Client: How does a binder grip a site rich in aspartates and polar loops, where burying a group costs it its water? The target is a DUF1257 domain-containing protein from Cyanobacteriota, and the binder is a nanobody.

Target: MSHFSTLRTKVTDAAILTSALNDLGISVQTDADVRGYNGQQIRADIVAVLEGEYDLGWSQNADGSFDLIADLWGVAKRHNQTELINSINQKYAINKTLSEVKRTGLNNANVSLVLQ

Starting binder: QVQLQESGGGLVQPGGSLRLSCSASGSTFNIYVMGWYRQALGKQRELVANIALGGATNYIDSVKGRFTISRDNAKNMVYLQMNSLKPEDTAVYFCNARNRREDNPIQRIDYWGQGTQVTVSS

A model of the two together, with the target as the first chain:
Amino acid sequence: MSHFSTLRTKVTDAAILTSALNDLGISVQTDADVRGYNGQQIRADIVAVLEGEYDLGWSQNADGSFDLIADLWGVAKRHNQTELINSINQKYAINKTLSEVKRTGLNNANVSLVLQ
Amino acid sequence: QVQLQESGGGLVQPGGSLRLSCSASGSTFNIYVMGWYRQALGKQRELVANIALGGATNYIDSVKGRFTISRDNAKNMVYLQMNSLKPEDTAVYFCNARNRREDNPIQRIDYWGQGTQVTVSS
């Protein structure tokens, strides 16, 4: 019946996720509905509004982590979903690391990041 | 089925401080992300800050450095310390408890308090 599924992510910071999506040129809505199969919609905390009829959503768990909520079959109709999700996660990780450097006062001391 | 009650709102001059409190009853709130939202006249309700069970916080940019959210899980209390208040902070402030539904984790469930008015005016 529902084509929505959940996927655990390493996302814990909503503002950093929003910045990652914006950096990739993806439109962001907050406290909005994620579009799915046959007009189904699920409310999420953060929504990446994609081209087509399907979106990606993130919903926060009580422990602060976010799950990805999406109809991934529907998303795959217009997007390479694996590549898209990987790009979002990579951008999130980069932006989180840069934010931690700034917050902890490591400015100018360790700006070069070792990326794998 | 959690019930939320806010307190601590009032009239304050620009630059002043207020501390909002939210008490929860009817259920333990240690299974929720707790939050403060605000709604100014003629505007949509917006997130101000939230705090997860383990203490991780999120703030909107306009309040970072001025507002601090905290929670006391033993007392079922959530607080919002509001410093350096500005006229733009004038709004009704709502306490929120949010989680994923246990019976269908794709869906979200929200509980709201009735709100407390904060007015920042000279």

Consultant: It has to replace that water with well-placed partners. The starting design sets its CDR3 arginines against target carboxylates and its CDR2 beside the target loop around Ala62. Numbering is sequential along each chain. All structures and outcomes here are model predictions, not experimental results. Each candidate is built on and compared with the reference, the best design so far.

Client: Would N58D make the binder better?

Consultant: Probably not; it looks far worse. Binder Asn58, in CDR2, hydrogen bonds to the backbone of target Ala14, while the variant has no reliable placement. Aspartate cannot donate a hydrogen bond and brings negative charge near target Asp13, either of which could matter.

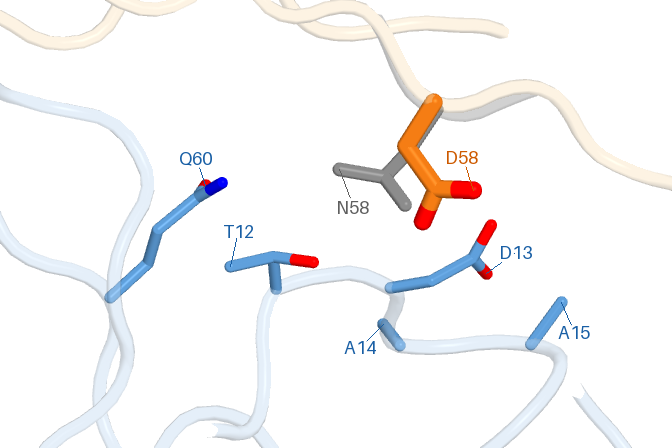
N58D beside target Asp13, Ala14 and Gln60, with the old side chain gray, the new one orange and target residues blue. In every panel, a dashed line is a polar contact in that particular model; only those that persist from model to model count as bonds in the text.

Client: If R100L and R108L go in together, is the complex more or less stable?

Consultant: Much less stable, by prediction. In CDR3, Arg100 forms a salt bridge with target Asp67, hydrogen bonds to Asn61 and touches Ser59, while Arg108 pairs with target Asp31 and Asp45. Leucines offer neither charge nor hydrogen bonds, which may be why no convincing complex emerges. The blame cannot be divided between them.

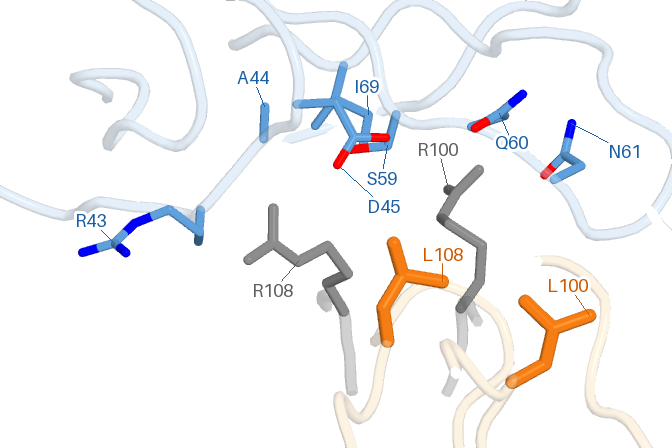
R100L and R108L laid onto the earlier pose, near target Arg43, Asp45 and Asn61.

Client: Verdict on R98L?

Consultant: Predicted to be strongly detrimental. Arg98, in CDR3, forms a salt bridge with target Asp45, and with leucine the binding mode becomes uncertain. This lone substitution suggests that the charge pair is an anchor.

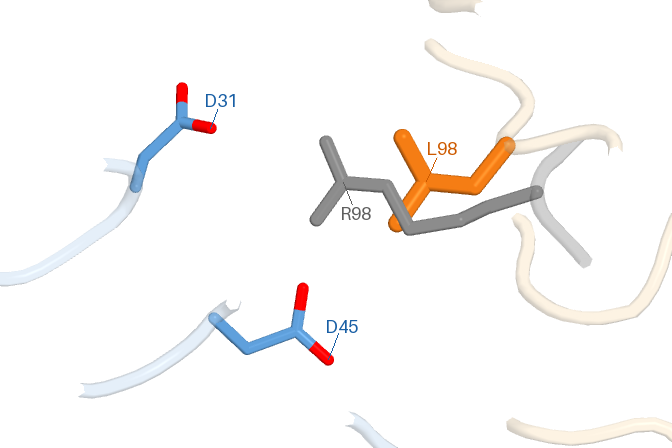
R98L with target Asp31 and Asp45.

Client: What would you expect from A52Q?

Consultant: Expect much weaker binding. Ala52, in CDR2, only grazes target Ala62, Asp63 and Gly64. The glutamine variant finds no dependable fit, perhaps because a longer side chain crowds that turn.

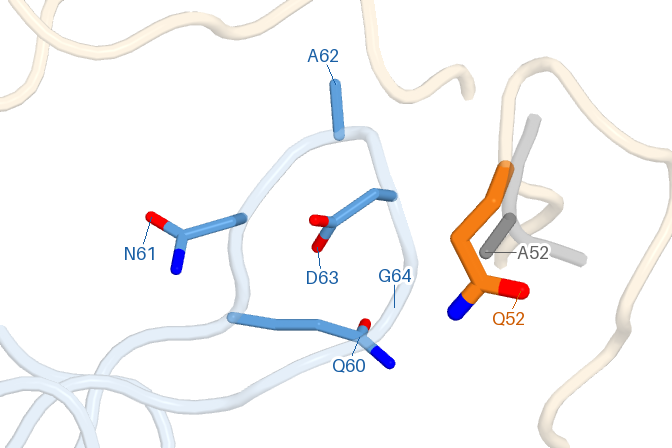
A52Q by the target loop from Gln60 to Gly64.

Client: True or false: R100F with R108T makes a weaker binder.

Consultant: True, it is predicted to be far weaker, with no trustworthy pose. An aromatic ring and a small hydroxyl apparently cannot replace the salt bridges to target Asp67, Asp31 and Asp45, though again neither position is isolated.

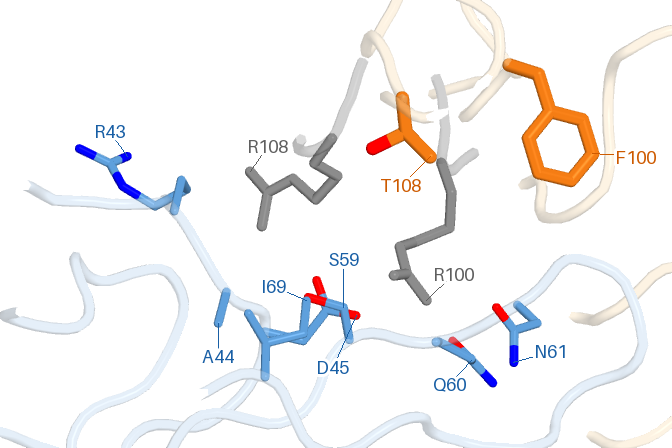
R100F and R108T laid onto the earlier pose, near target Arg43, Asp45 and Asn61.

Client: Is the R98Y variant worse at binding than the reference?

Consultant: Yes, far worse in the prediction, and its placement is unresolved. Tyrosine can donate a hydrogen bond but cannot reproduce the salt bridge to target Asp45. Taken with leucine, this points to a need for positive charge.

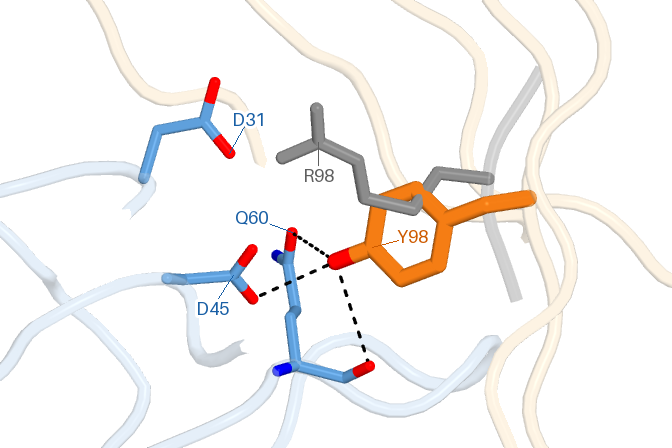
R98Y with target Asp31, Asp45 and Gln60.

Client: Would Q107E make the binder better?

Consultant: Probably, yes, and it becomes the reference. Gln107, in CDR3, just brushes target Ile42, and glutamate makes no lasting target contact here, so the contacts do not explain the gain. An effect on this arginine-rich loop's own shape is one possibility.

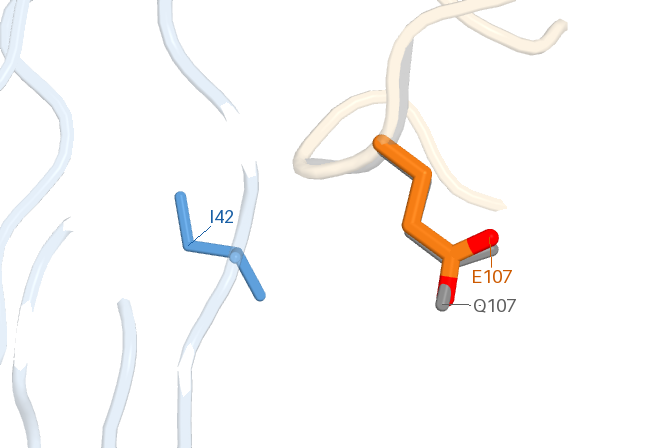
Q107E near target Ile42.

Client: With N58Q, is the complex more or less stable?

Consultant: Less stable, as modelled, so the reference stays. Glutamine keeps the hydrogen bond that asparagine makes to the backbone of target Ala14. Its extra length adds no contact in this candidate, and the reason for the decline is unclear.

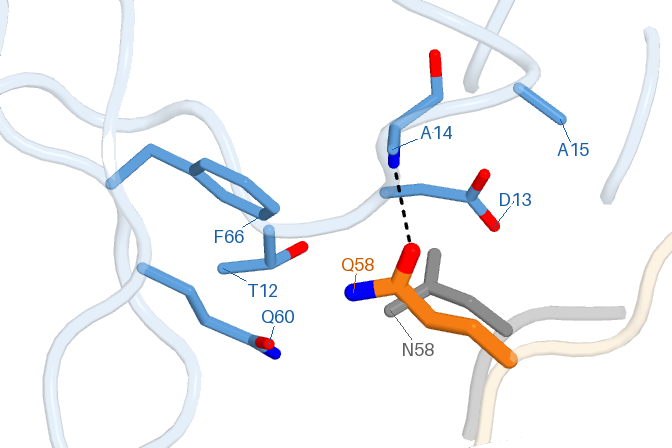
N58Q among target Thr12, Ala14, Gln60 and Phe66.

Client: Verdict on N58D with R100K?

Consultant: Strongly detrimental, by prediction, with no credible docking. Lysine retains the charge that Arg100 offers target Asp67, but Asp58 lacks the amide that bonds to target Ala14. N58D was already very damaging alone, so this says little about lysine.

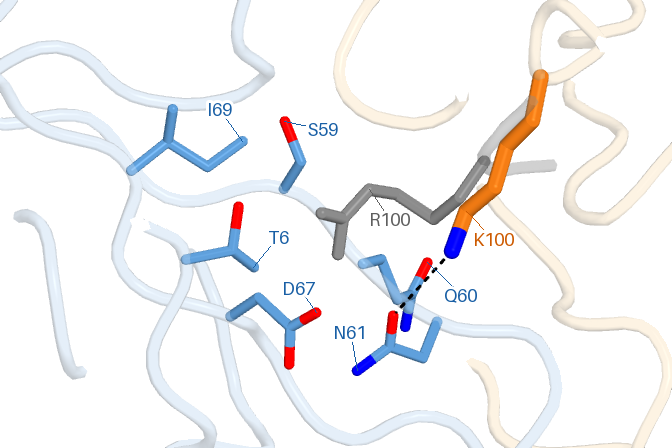
R100K near target Ser59, Asn61 and Asp67.

Client: What would you expect from I106V with R108Y?

Consultant: Much weaker binding, most likely; the variant has no settled orientation. Ile106, in CDR3, lies against target Phe4 and Ile42, and valine has less reach. Tyrosine removes the charge that Arg108 presents to target Asp31 and Asp45. Either or both could be responsible.

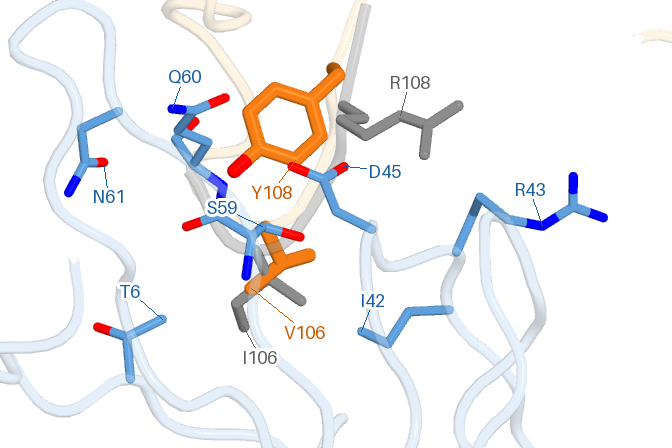
I106V and R108Y laid onto the earlier pose, near target Thr6, Ile42, Arg43 and Asp45.

Client: True or false: L53V makes a weaker binder.

Consultant: False, it is predicted to be stronger and becomes the reference, with Q107E retained. Leu53, in CDR2, makes a backbone-to-backbone hydrogen bond with target Ala62. Valine keeps that bond and also nestles against the alanine, so the shorter, branched side chain seems to fit this turn more closely.

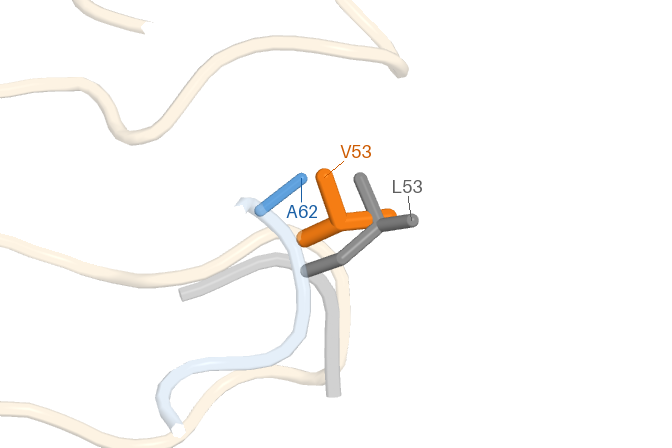
L53V next to target Ala62.

Client: Is the variant with F29S and N58Q worse than the reference?

Consultant: No, it is predicted to be better, and both substitutions carry forward. Position 29, in CDR1, makes no persistent target contact with either side chain. Gln58 now hydrogen bonds to the backbone of target Thr12 as well as Ala14, and rests on target Phe66. Binder Tyr32 meets target Ala62, and framework Tyr37 touches and hydrogen bonds to target Asp31. In exchange, binder Val33 loses contact with Ala62, Val53 loses its backbone bond there, and Arg100 leaves target Ser59.

The binder seems to have shifted its seating. N58Q alone was unfavorable before L53V arrived, so context appears to matter, and neither substitution can claim the gain.

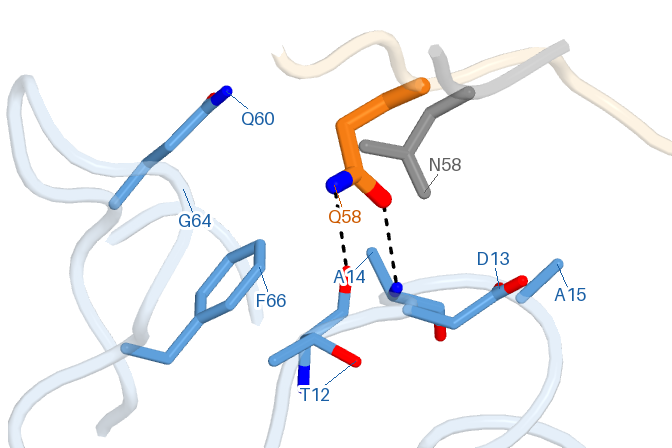
N58Q with target Thr12, Ala14, Gln60 and Phe66.

Client: Would G54S make the binder better?

Consultant: Probably not; it looks unchanged, and the reference stays. Gly54, in CDR2, makes a backbone hydrogen bond with target Ala62. Serine keeps it, adds bonds to the backbone of target Ala62 and Asp63, and touches Asp63. However, binder Val53 loses its contact with Ala62, so gains and losses may cancel.

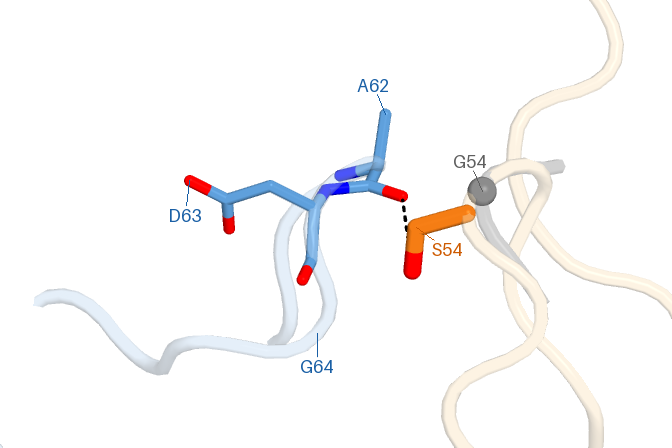
G54S beside target Ala62, Asp63 and Gly64.

Client: If Y32S goes in, is the complex more or less stable?

Consultant: Predicted to be far less stable. Serine still touches target Ala62, as this CDR1 tyrosine does. But binder Tyr37 loses its hold on target Asp31, and Arg100 loses its hydrogen bond to the backbone of target Gln60. The ring may help to position the wider interface.

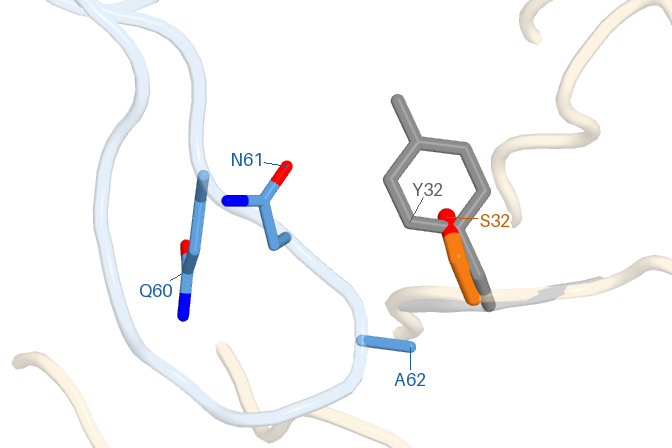
Y32S near target Gln60, Asn61 and Ala62.

Client: Verdict on E107D?

Consultant: Strongly detrimental in the prediction. In the current reference, Glu107 leans on target Ile42, and aspartate does too. Yet binder Tyr37 loses its hydrogen bond to target Asp31, and Arg108 no longer rests against target Arg43. The charge is the same, so length probably matters, perhaps for shaping CDR3.

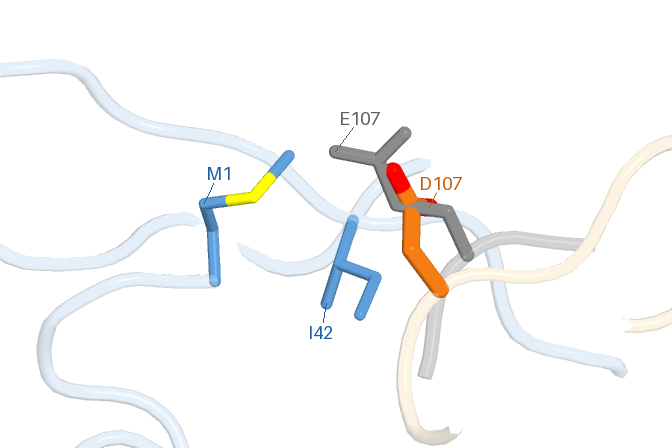
E107D with target Met1 and Ile42.

Client: What would you expect from Y32D?

Consultant: Expect far weaker binding. Tyrosine's contact with target Ala62 gives way to a complex too uncertain to describe. As with serine, losing the ring is a plausible cause, and negative charge near an acidic surface may add to it.

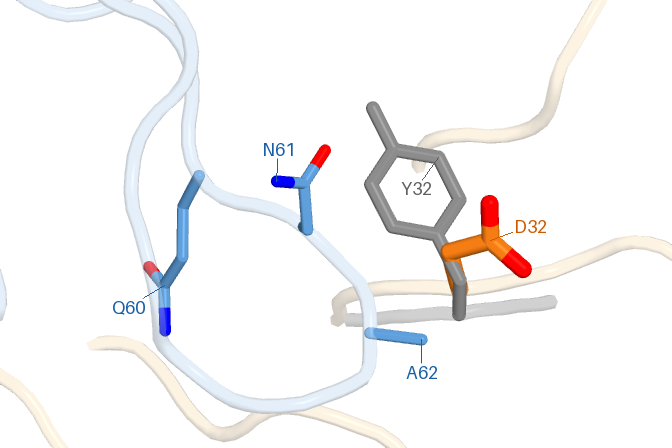
Y32D near target Gln60, Asn61 and Ala62.

Client: True or false: T28V makes a weaker binder.

Consultant: False; predicted binding barely shifts, and the reference stays. Neither threonine nor valine at this CDR1 position engages the target consistently, so swapping a hydroxyl for a methyl seems to matter little.

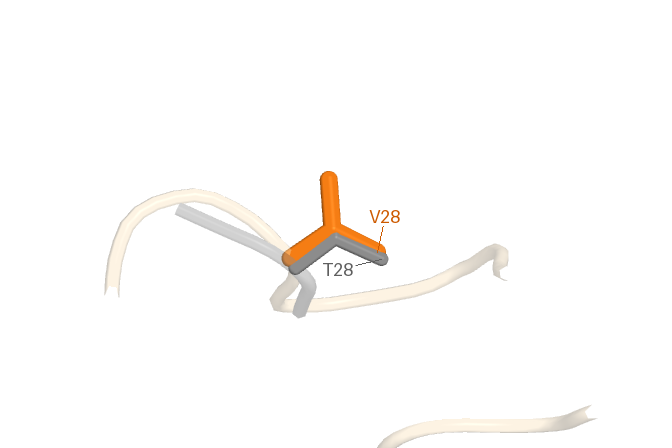
T28V, with no target residue close enough to be drawn.

Client: Is the variant with G54S and E102R worse than the reference?

Consultant: No, it is predicted to be equivalent, and neither substitution is kept. Ser54 again gains bonds to the backbone of target Ala62 and Asp63 while Val53 loses contact with Ala62. Position 102, in CDR3, has no regular target partner as glutamate or arginine. Since G54S alone was neutral, extra positive charge without a partner seems to add nothing.

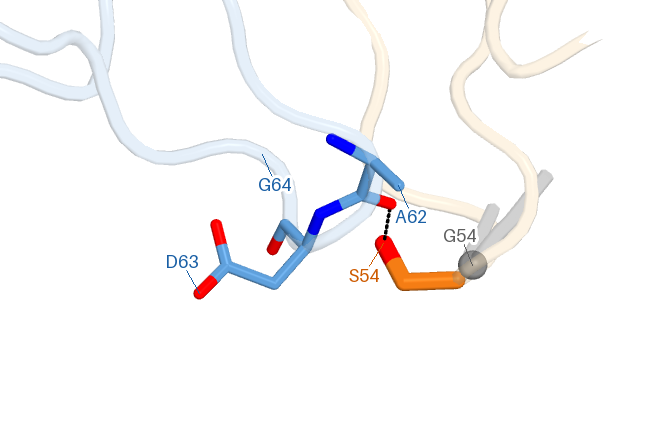
G54S with target Ala62, Asp63 and Gly64.

Client: Which design comes out best overall?

Consultant: The one carrying F29S, L53V, N58Q and Q107E. It is predicted to be far better than the start, with a confidently modelled interface, although real binding remains unknown.

Final binder: QVQLQESGGGLVQPGGSLRLSCSASGSTSNIYVMGWYRQALGKQRELVANIAVGGATQYIDSVKGRFTISRDNAKNMVYLQMNSLKPEDTAVYFCNARNRREDNPIERIDYWGQGTQVTVSS

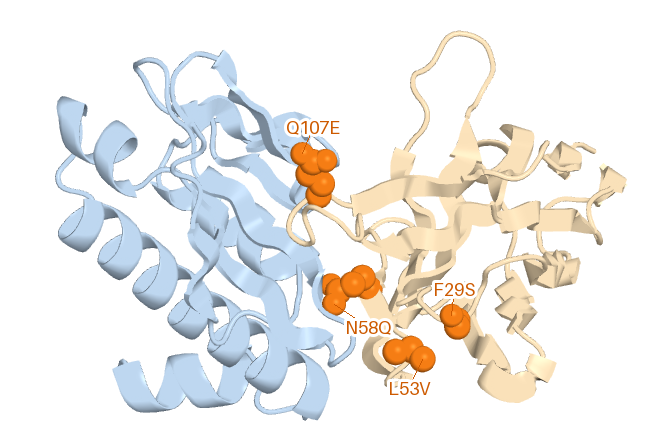
The whole final complex, with the target pale blue, the binder pale orange and side chains that differ from the start as orange spheres.

Client: So what does this target want from a binder?

Consultant: The predictions favor positive charge aimed at specific carboxylates. Binder Arg98 and Arg108 both pair with target Asp31 and Asp45, Tyr37 hydrogen bonds to Asp31, and framework Lys64 pairs with target Asp13. Binder Arg100 and Asn50 hydrogen bond to target Gln60. The evidence is clearest for Arg98, since Arg100 and Arg108 only change in combinations.

Around target Ala62, they favor a close fit from binder Tyr32, a small Ala52, a compact Val53 and the backbone at position 54. Binder position 58 suits an amide that can bond to the target backbone at Ala14, with glutamine favored only in the final context. Beside target Ile42, they favor keeping binder Ile106 and placing glutamate at 107.

They argue against removing the interface arginines, putting aspartate at binder positions 32, 58 or 107, shrinking Tyr32 or enlarging Ala52. Added hydrogen bonds or charges are not automatically gains, so judge each by its partner and by what the rest of the interface gives up.